# Designing a minibinder against the ribonuclease P protein component

The target was the ribonuclease P protein component from a Xanthomonadales bacterium.

Target sequence: MPRDAGFPRIARITSAADYRQAFADGSRLSAARLSVRARLRVDSTDGARLGMAISKRNAKTAVLRNRIKRVLRDRFRHLRSQLPALDLVVQLRGPISMAQTPGLADEFTQLLARACRRLNLPYSEPALAATAADQSCKDAH

Starting sequence of the 90-residue minibinder: SELEKLKKIVKESKEILEKLKKNASSVKEKKKFAKKAIGYNDFVDEQLDKAEERGDKKMAEVLKKIIKFLKKILKELQPYYEEEILKVLQ

A model of the two together, with the target as the first chain:
Amino acid sequence: MPRDAGFPRIARITSAADYRQAFADGSRLSAARLSVRARLRVDSTDGARLGMAISKRNAKTAVLRNRIKRVLRDRFRHLRSQLPALDLVVQLRGPISMAQTPGLADEFTQLLARACRRLNLPYSEPALAATAADQSCKDAH
Amino acid sequence: SELEKLKKIVKESKEILEKLKKNASSVKEKKKFAKKAIGYNDFVDEQLDKAEERGDKKMAEVLKKIIKFLKKILKELQPYYEEEILKVLQ
Repeated sequence: MPRDAGFPRIARITSAADYRQAFADGSRLSAARLSVRARLRVDSTDGARLGMAISKRNAKTAVLRNRIKRVLRDRFRHLRSQLPALDLVVQLRGPISMAQTPGLADEFTQLLARACRRLNLPYSEPALAATAADQSCKDAH
Repeated sequence: SELEKLKKIVKESKEILEKLKKNASSVKEKKKFAKKAIGYNDFVDEQLDKAEERGDKKMAEVLKKIIKFLKKILKELQPYYEEEILKVLQ
């Protein structure tokens, strides 16, 4: 039984079949240091799930890989309730240093927002939603 | 150039699909095709991101059509992704 340390099993992609579907059916989006594959699950109520593929090629030490995973997992945990039931596989686009790890959280957030837009799915950060709601006009008239 | 690479990807992807239709490819060949198709899709997805970011709607539509074609090949090759997925899962 997974005990919640901020990343419960229901929030993780755990099967090879689901990873395979993300590769075959998902949309890939990229930013400076991260890429994500996003696939909508239409038959699940479990919410969004995250798989992290942090390669040794791009993050050579276990300490660095664990730091990257922690940064991404923590941000995902805060965003998860606002996301559709997506399967998300996140990867590094190239080598990354320890000094670059603090910036990954914001990059990940922007990448998820872009993925939702590409898939025509709702997503907004609470702060962005509040700001954007002010732009509504009743009519062009 | 990026355009020449896209043209090559389309050409090679059509060749892969033709070989799959003939059902003459070995399991080893299909695993190689799967690795290629994933890489091709990744490159095209990256170009789509760039086109959308710069507002190039015409290029974005072309890239979406290429992705749709690649998805057909990726779906056909789904049973042969096992090695790539195991590397990701550790």

All structures and binding effects described here were predicted by computation, and none was measured in an experiment.

## The target's R28 strand and R20 helix

The first variant was D42E, in helix 2 of the binder. D42 lay against the target's R28, made a backbone hydrogen bond to it, and formed salt bridges with R28 and R37. The mutation was predicted to weaken binding, so the starting design remained the current lead. The variant could not be placed reliably on the target, leaving its contacts unknown. Glutamate keeps the charge but adds a methylene group, which suggests that the reach of the acid mattered here.

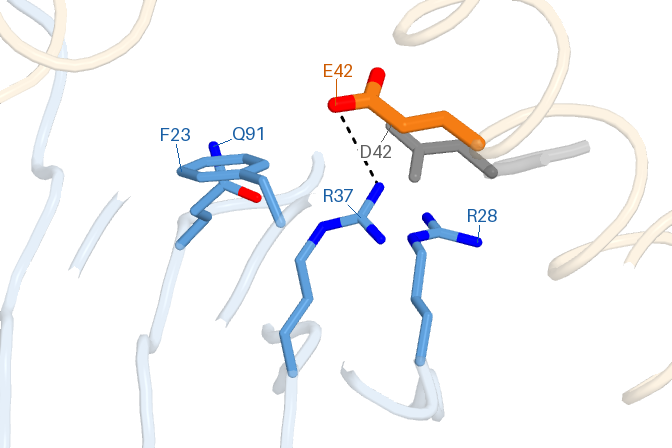
D42E is shown with the old side chain in gray, the new one in orange, and target residues F23, R28, R37 and Q91 in blue. Only one of the repeated predictions is pictured each time, with dashes for its possible hydrogen bonds; some don't hold up in repeat predictions, and the text doesn't count them.

Q78Y changed a glutamine in helix 3 that touched the target's R20 and A24, with a backbone hydrogen bond to R20. Computed binding stayed about level, and the mutation was not kept. Tyrosine preserved the R20 interactions, exchanged A24 for Q21, and hydrogen-bonded to Q21 and the backbone of A17. The gains may simply have balanced the loss.

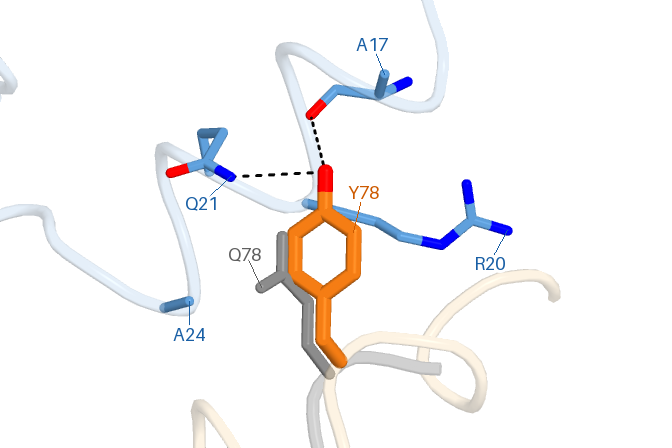
Q78Y is shown beside target residues A17, R20, Q21 and A24.

In helix 4, Y81M replaced a ring that rested against the target's R20, F23 and A24. This variant was predicted to bind more tightly and became the current lead. Methionine touched only A24. Elsewhere, the binder's V88 gained contact with the target's F23, while its I85 lost contact with A16. A slimmer, flexible side chain may have let the helix settle more comfortably, even though the residue itself touched less of the target.

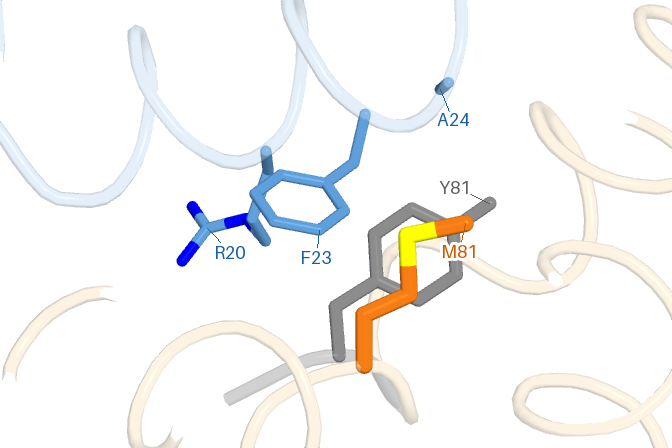
Y81M is shown with target residues R20, F23 and A24.

E82D shortened the neighboring acid. E82 had paired with the target's R20 in the starting design, but had no persistent contact in the current lead. Computed binding went up, and the mutation was carried forward alongside Y81M. D82 formed a salt bridge with R20, probably because the shorter side chain held its carboxylate in a better position to meet the arginine.

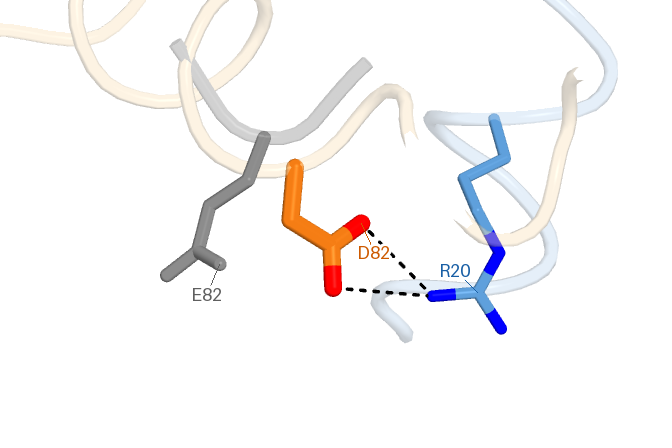
E82D is shown next to the target's R20.

## The C-terminal end of helix 4

L89N put a polar amide in place of a leucine that nestled against the target's Y19 and A53. The variant was predicted to bind far more weakly and was discarded. The binder shifted on the target, leaving N89 only grazing M52 and K69. Binder residues Q78, M81 and L86 picked up contacts with the target's R20, but D82 and I85 lost theirs, and the binder's K71 came away from the target's D25. The leucine had probably served as a hydrophobic anchor for this end of the helix.

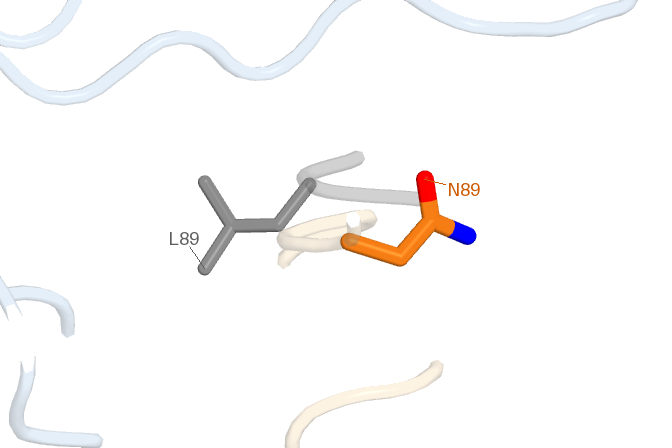
L89N is shown with the earlier binder laid onto the new pose, and no target residue near enough to draw.

L86E introduced an acid at a position that made no lasting contact with the target. It was predicted to strengthen binding and joined the current lead. E86 made no lasting contact either, so direct interactions did not explain the result. One possibility is that extra negative charge suited this arginine-rich target at a distance.

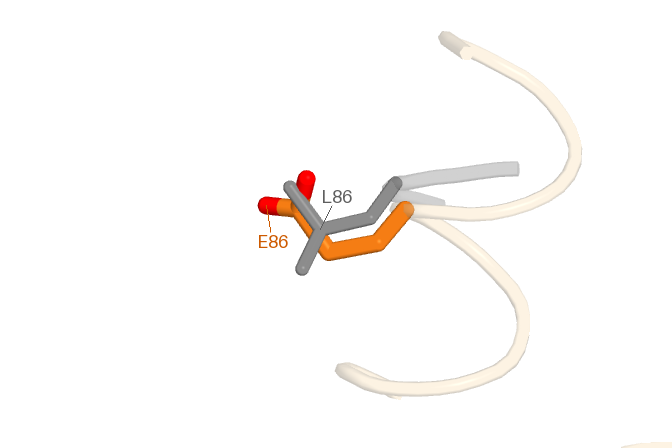
L86E is shown alone because no target residue lies close enough to draw.

V88A trimmed a side chain that touched the target's F23. Computed binding was essentially unchanged, and the current lead kept its valine. Alanine still reached F23, suggesting that a small nonpolar group was enough at this position.

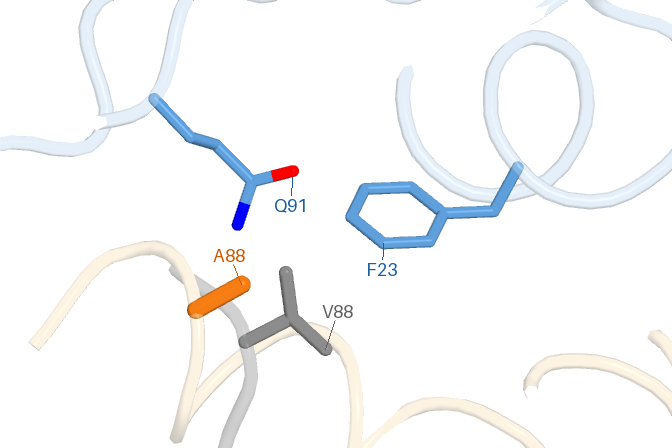
V88A is shown with target residues F23 and Q91.

## The surface around F23 and A24, and the binder's tail

L74M altered a leucine in helix 3 that sat against the target's A24. Computed binding went down, and leucine was retained. Methionine kept the A24 contact, while the binder's M81 and V88 gained contacts with the target's F23 and Q91, respectively. These changes did not account for the decline, although the compact, branched leucine may have fitted the space better than a longer, more mobile chain.

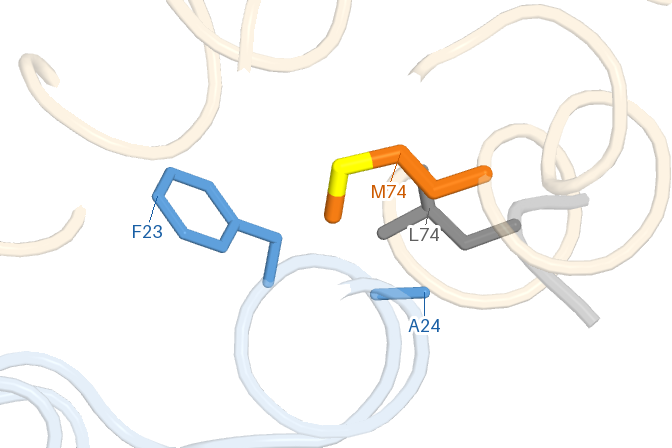
L74M is shown beside target residues F23 and A24.

Q78L returned to the glutamine that, in the current lead, touched the target's A24. This variant was predicted to bind more weakly and was set aside. L78 leaned on R20 instead, and the binder's M81 gained contact with the target's F23. Tyrosine had also left A24, in an earlier background, with no predicted cost, so that loss alone was an unlikely explanation. Glutamine and tyrosine both carry a polar group, which may suit this site better than a pure hydrocarbon.

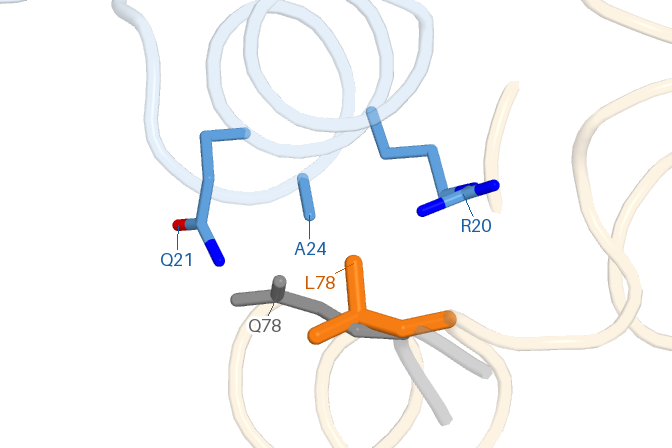
Q78L is shown with target residues R20, Q21 and A24.

Q90S shortened the binder's last residue, which only brushed S55 and K56 in a target loop. The mutation was predicted to have little effect on binding and was not adopted. Serine remained in faint contact with S55, and the binder's D45 gained a contact with the target's S27. The terminal glutamine apparently had little to lose.

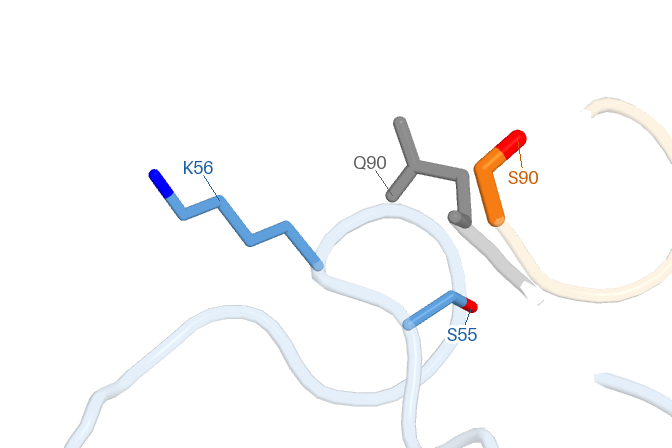
Q90S is shown near target residues S55 and K56.

I38E placed a charge in helix 2, where isoleucine had rested on the ring of the target's F23. Computed binding fell sharply, and the variant was dropped. In a shifted pose, E38 lay against R28 and formed salt bridges with R28 and R37. The binder's D42 lost its bridge to R37 while gaining one to R28 and a hydrogen bond to S30. The binder's N41 also moved against R28, whereas its D45 lost hold of that residue. The new ion pairs seem to have come at the expense of a hydrophobic contact and the existing alignment of the helix.

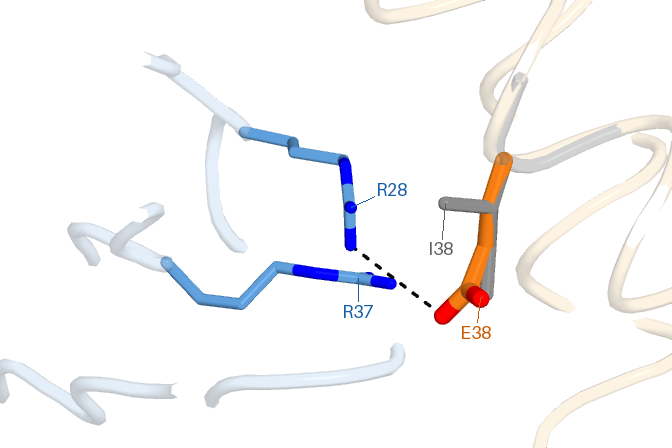
I38E is shown with target residues R28 and R37, with the earlier binder laid onto the new pose.

## Helix 2 and the flanking contacts

E46R reversed the charge of a residue that formed a salt bridge with the target's R93. The mutation was predicted to weaken binding and was not kept. The bridge disappeared, and R46 sat close to the target's R28, another positive charge. New interactions of the binder's D42 with R28 and its M81 with F23 apparently could not offset the lost attraction and likely repulsion.

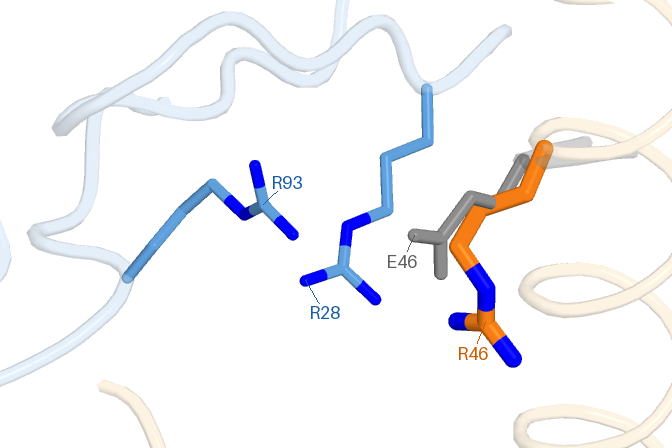
E46R is shown with target residues R28 and R93.

L74W put tryptophan in place of the helix 3 leucine that contacted the target's A24. The variant was predicted to bind much more weakly, so the current lead stood. No dependable bound structure emerged from which to read contacts. Taken with L74M, the result suggested a snug site that suited leucine's shape and had little room for a bulky ring system.

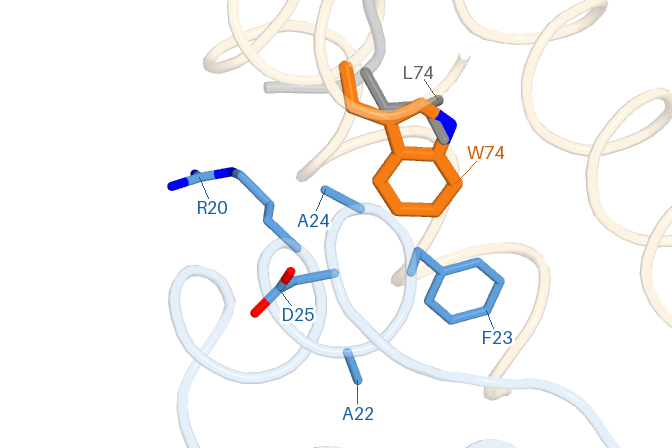
L74W is shown laid onto the earlier design's pose, with target residues R20, A22, F23, A24 and D25.

Q90E made the terminal side chain acidic, where glutamine had only skimmed the target's S55 and K56. Computed binding hardly moved, and glutamine stayed. E90 lightly touched I54, S55 and K56 but formed no salt bridge with the lysine, perhaps because the chain end was too mobile to hold one.

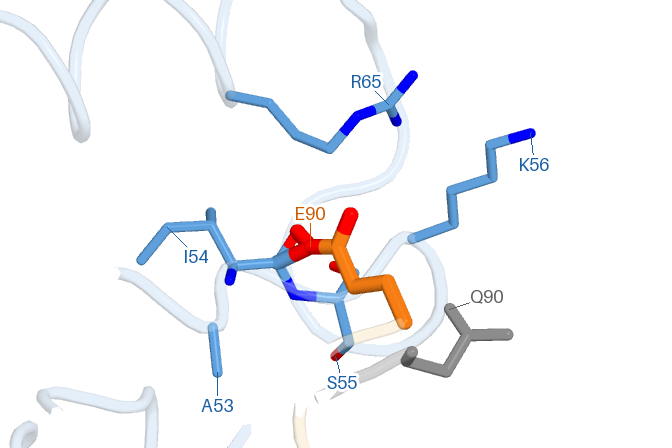
Q90E is shown with target residues A53, I54, S55, K56 and R65.

Q90T tried a short, branched side chain in place of the same glutamine at the fringe of the target's S55 and K56. It was predicted to bind about as tightly as the current lead and was passed over. Threonine made the same glancing contacts, consistent with a position that contributed little to the interface.

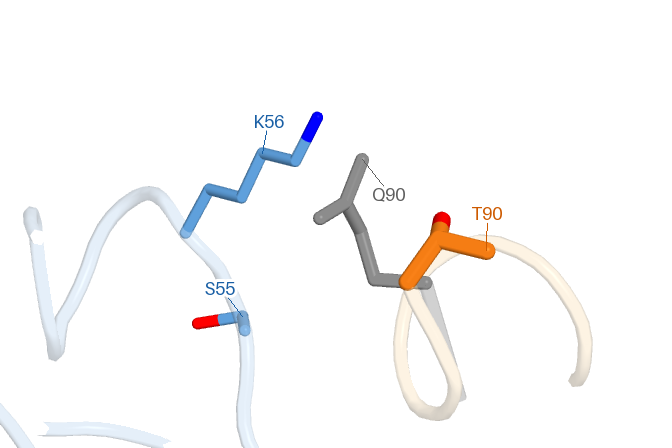
Q90T is shown near target residues S55 and K56.

D45Y replaced an aspartate in helix 2 that lay against the target's R28, hydrogen-bonded to its backbone, and formed a salt bridge with R118. Computed binding rose, making this variant the current lead. Tyrosine gave up both polar interactions and rested on S27 and R28. The binder's D42 and E46 each gained a salt bridge with R28, and its K71 gained one with the target's D25. The ring may have covered the strand more fully and steadied R28 between the neighboring acids.

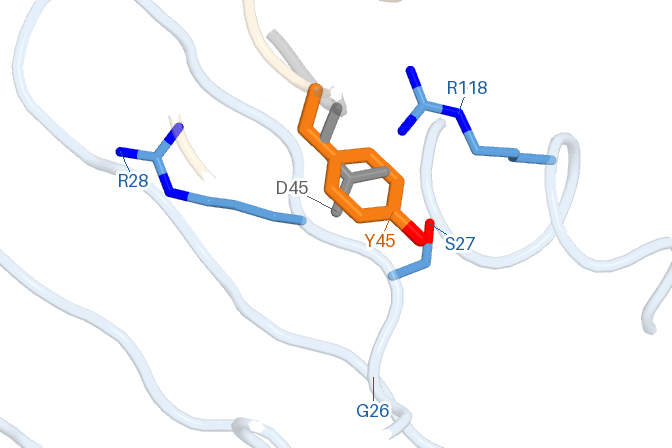
D45Y is shown with target residues G26, S27, R28 and R118.

Q90H was made in this new background, where the terminal glutamine lay in loose contact with the target's I54, S55 and K56. No appreciable change in binding was predicted, and the mutation was left out. Histidine just reached S55 and K56. Like serine, glutamate and threonine, it appeared to find no firm partner in the loop.

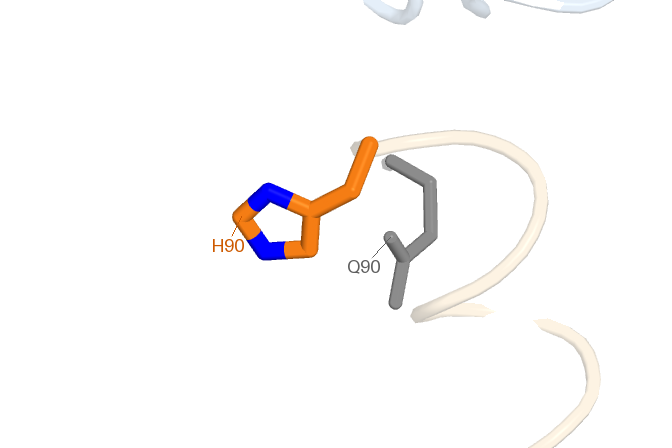
Q90H is shown with no target residue close enough to draw.

I85Q substituted an amide for the helix 4 isoleucine that fitted against the target's Y19, R20 and F23. A large drop in binding was predicted, and isoleucine was retained. Q85 touched only F23. The binder's I38 lost the target's F23 and its V88 lost Q91, although Q78 and M81 gained contacts with the target's Q21 and R20, respectively. Glutamine was probably a poor match for this largely aromatic patch, and the disturbance extended to helix 2.

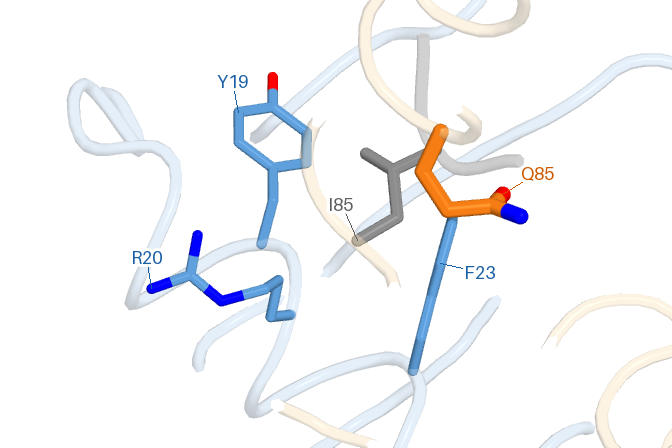
I85Q is shown with target residues Y19, R20 and F23.

D49F exchanged an acid in helix 2 for an aromatic ring. D49 had hydrogen-bonded to the backbone of the target's S30 and formed salt bridges with R114 and R118. The variant was predicted to bind more weakly and was not adopted. F49 merely lay against S30, and the binder's L48 lost contact with R118. Unlike the ring at position 45, this one brought no new salt bridges nearby, which probably left the lost polar interactions uncompensated.

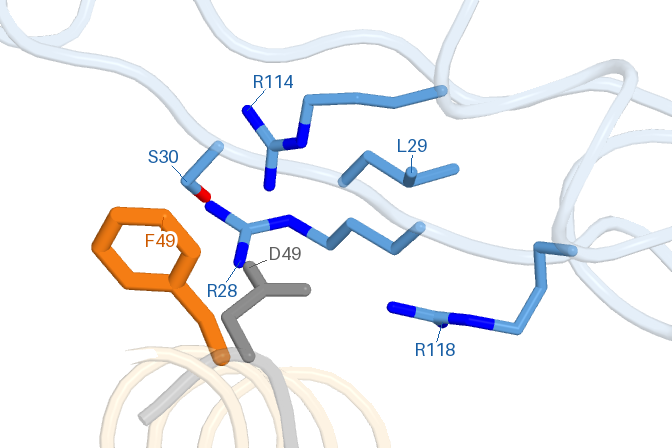
D49F is shown with target residues R28, L29, S30, R114 and R118.

## The interface as a whole

The best design overall carried D45Y+Y81M+E82D+L86E. It was predicted to bind far more tightly than the starting design, and its interface was modelled with confidence.

Final sequence: SELEKLKKIVKESKEILEKLKKNASSVKEKKKFAKKAIGYNDFVYEQLDKAEERGDKKMAEVLKKIIKFLKKILKELQPYMDEEIEKVLQ

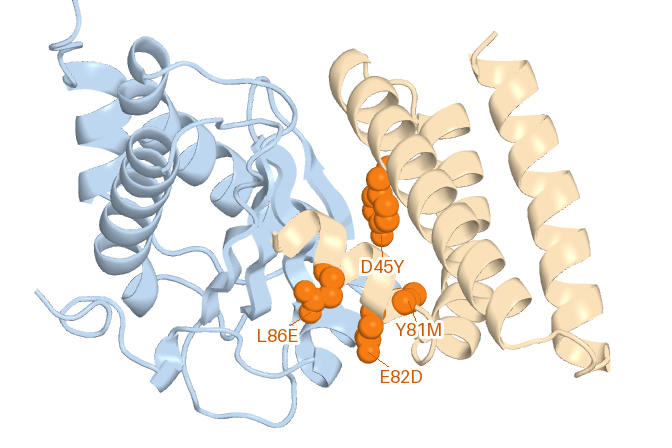
The final complex is shown with the target in pale blue, the binder in pale orange, and the side chains that differ from the start as orange spheres.

The predictions favored hydrophobic side chains against the target's Y19, F23, A24 and A53. Binder residues I38, I85 and L89 appeared to be the main anchors, since a polar or charged replacement at each greatly weakened computed binding. Shape mattered too, with leucine preferred at position 74 and methionine over tyrosine at 81, while either valine or alanine served at 88.

Around these anchors, the predictions favored acids facing the target's arginines: D42 for R28 and R37, E46 for R28 and R93, D49 for R114 and R118, and D82 for R20. Aspartate outperformed glutamate at both 42 and 82. The binder's L48 and E52 also met R118, and its K71 paired with the target's D25, but these positions were not varied. Position 45 did better with a tyrosine over the target's S27 and R28, position 78 suited glutamine or tyrosine, and position 86 preferred glutamate despite making no steady contact. Position 90 was indifferent to every substitution tried.

The changes to avoid, according to the predictions, were polar groups at the hydrophobic anchors, a longer or bulkier residue at 74, leucine at 78, a positive charge at 46, and phenylalanine in place of the acid at 49.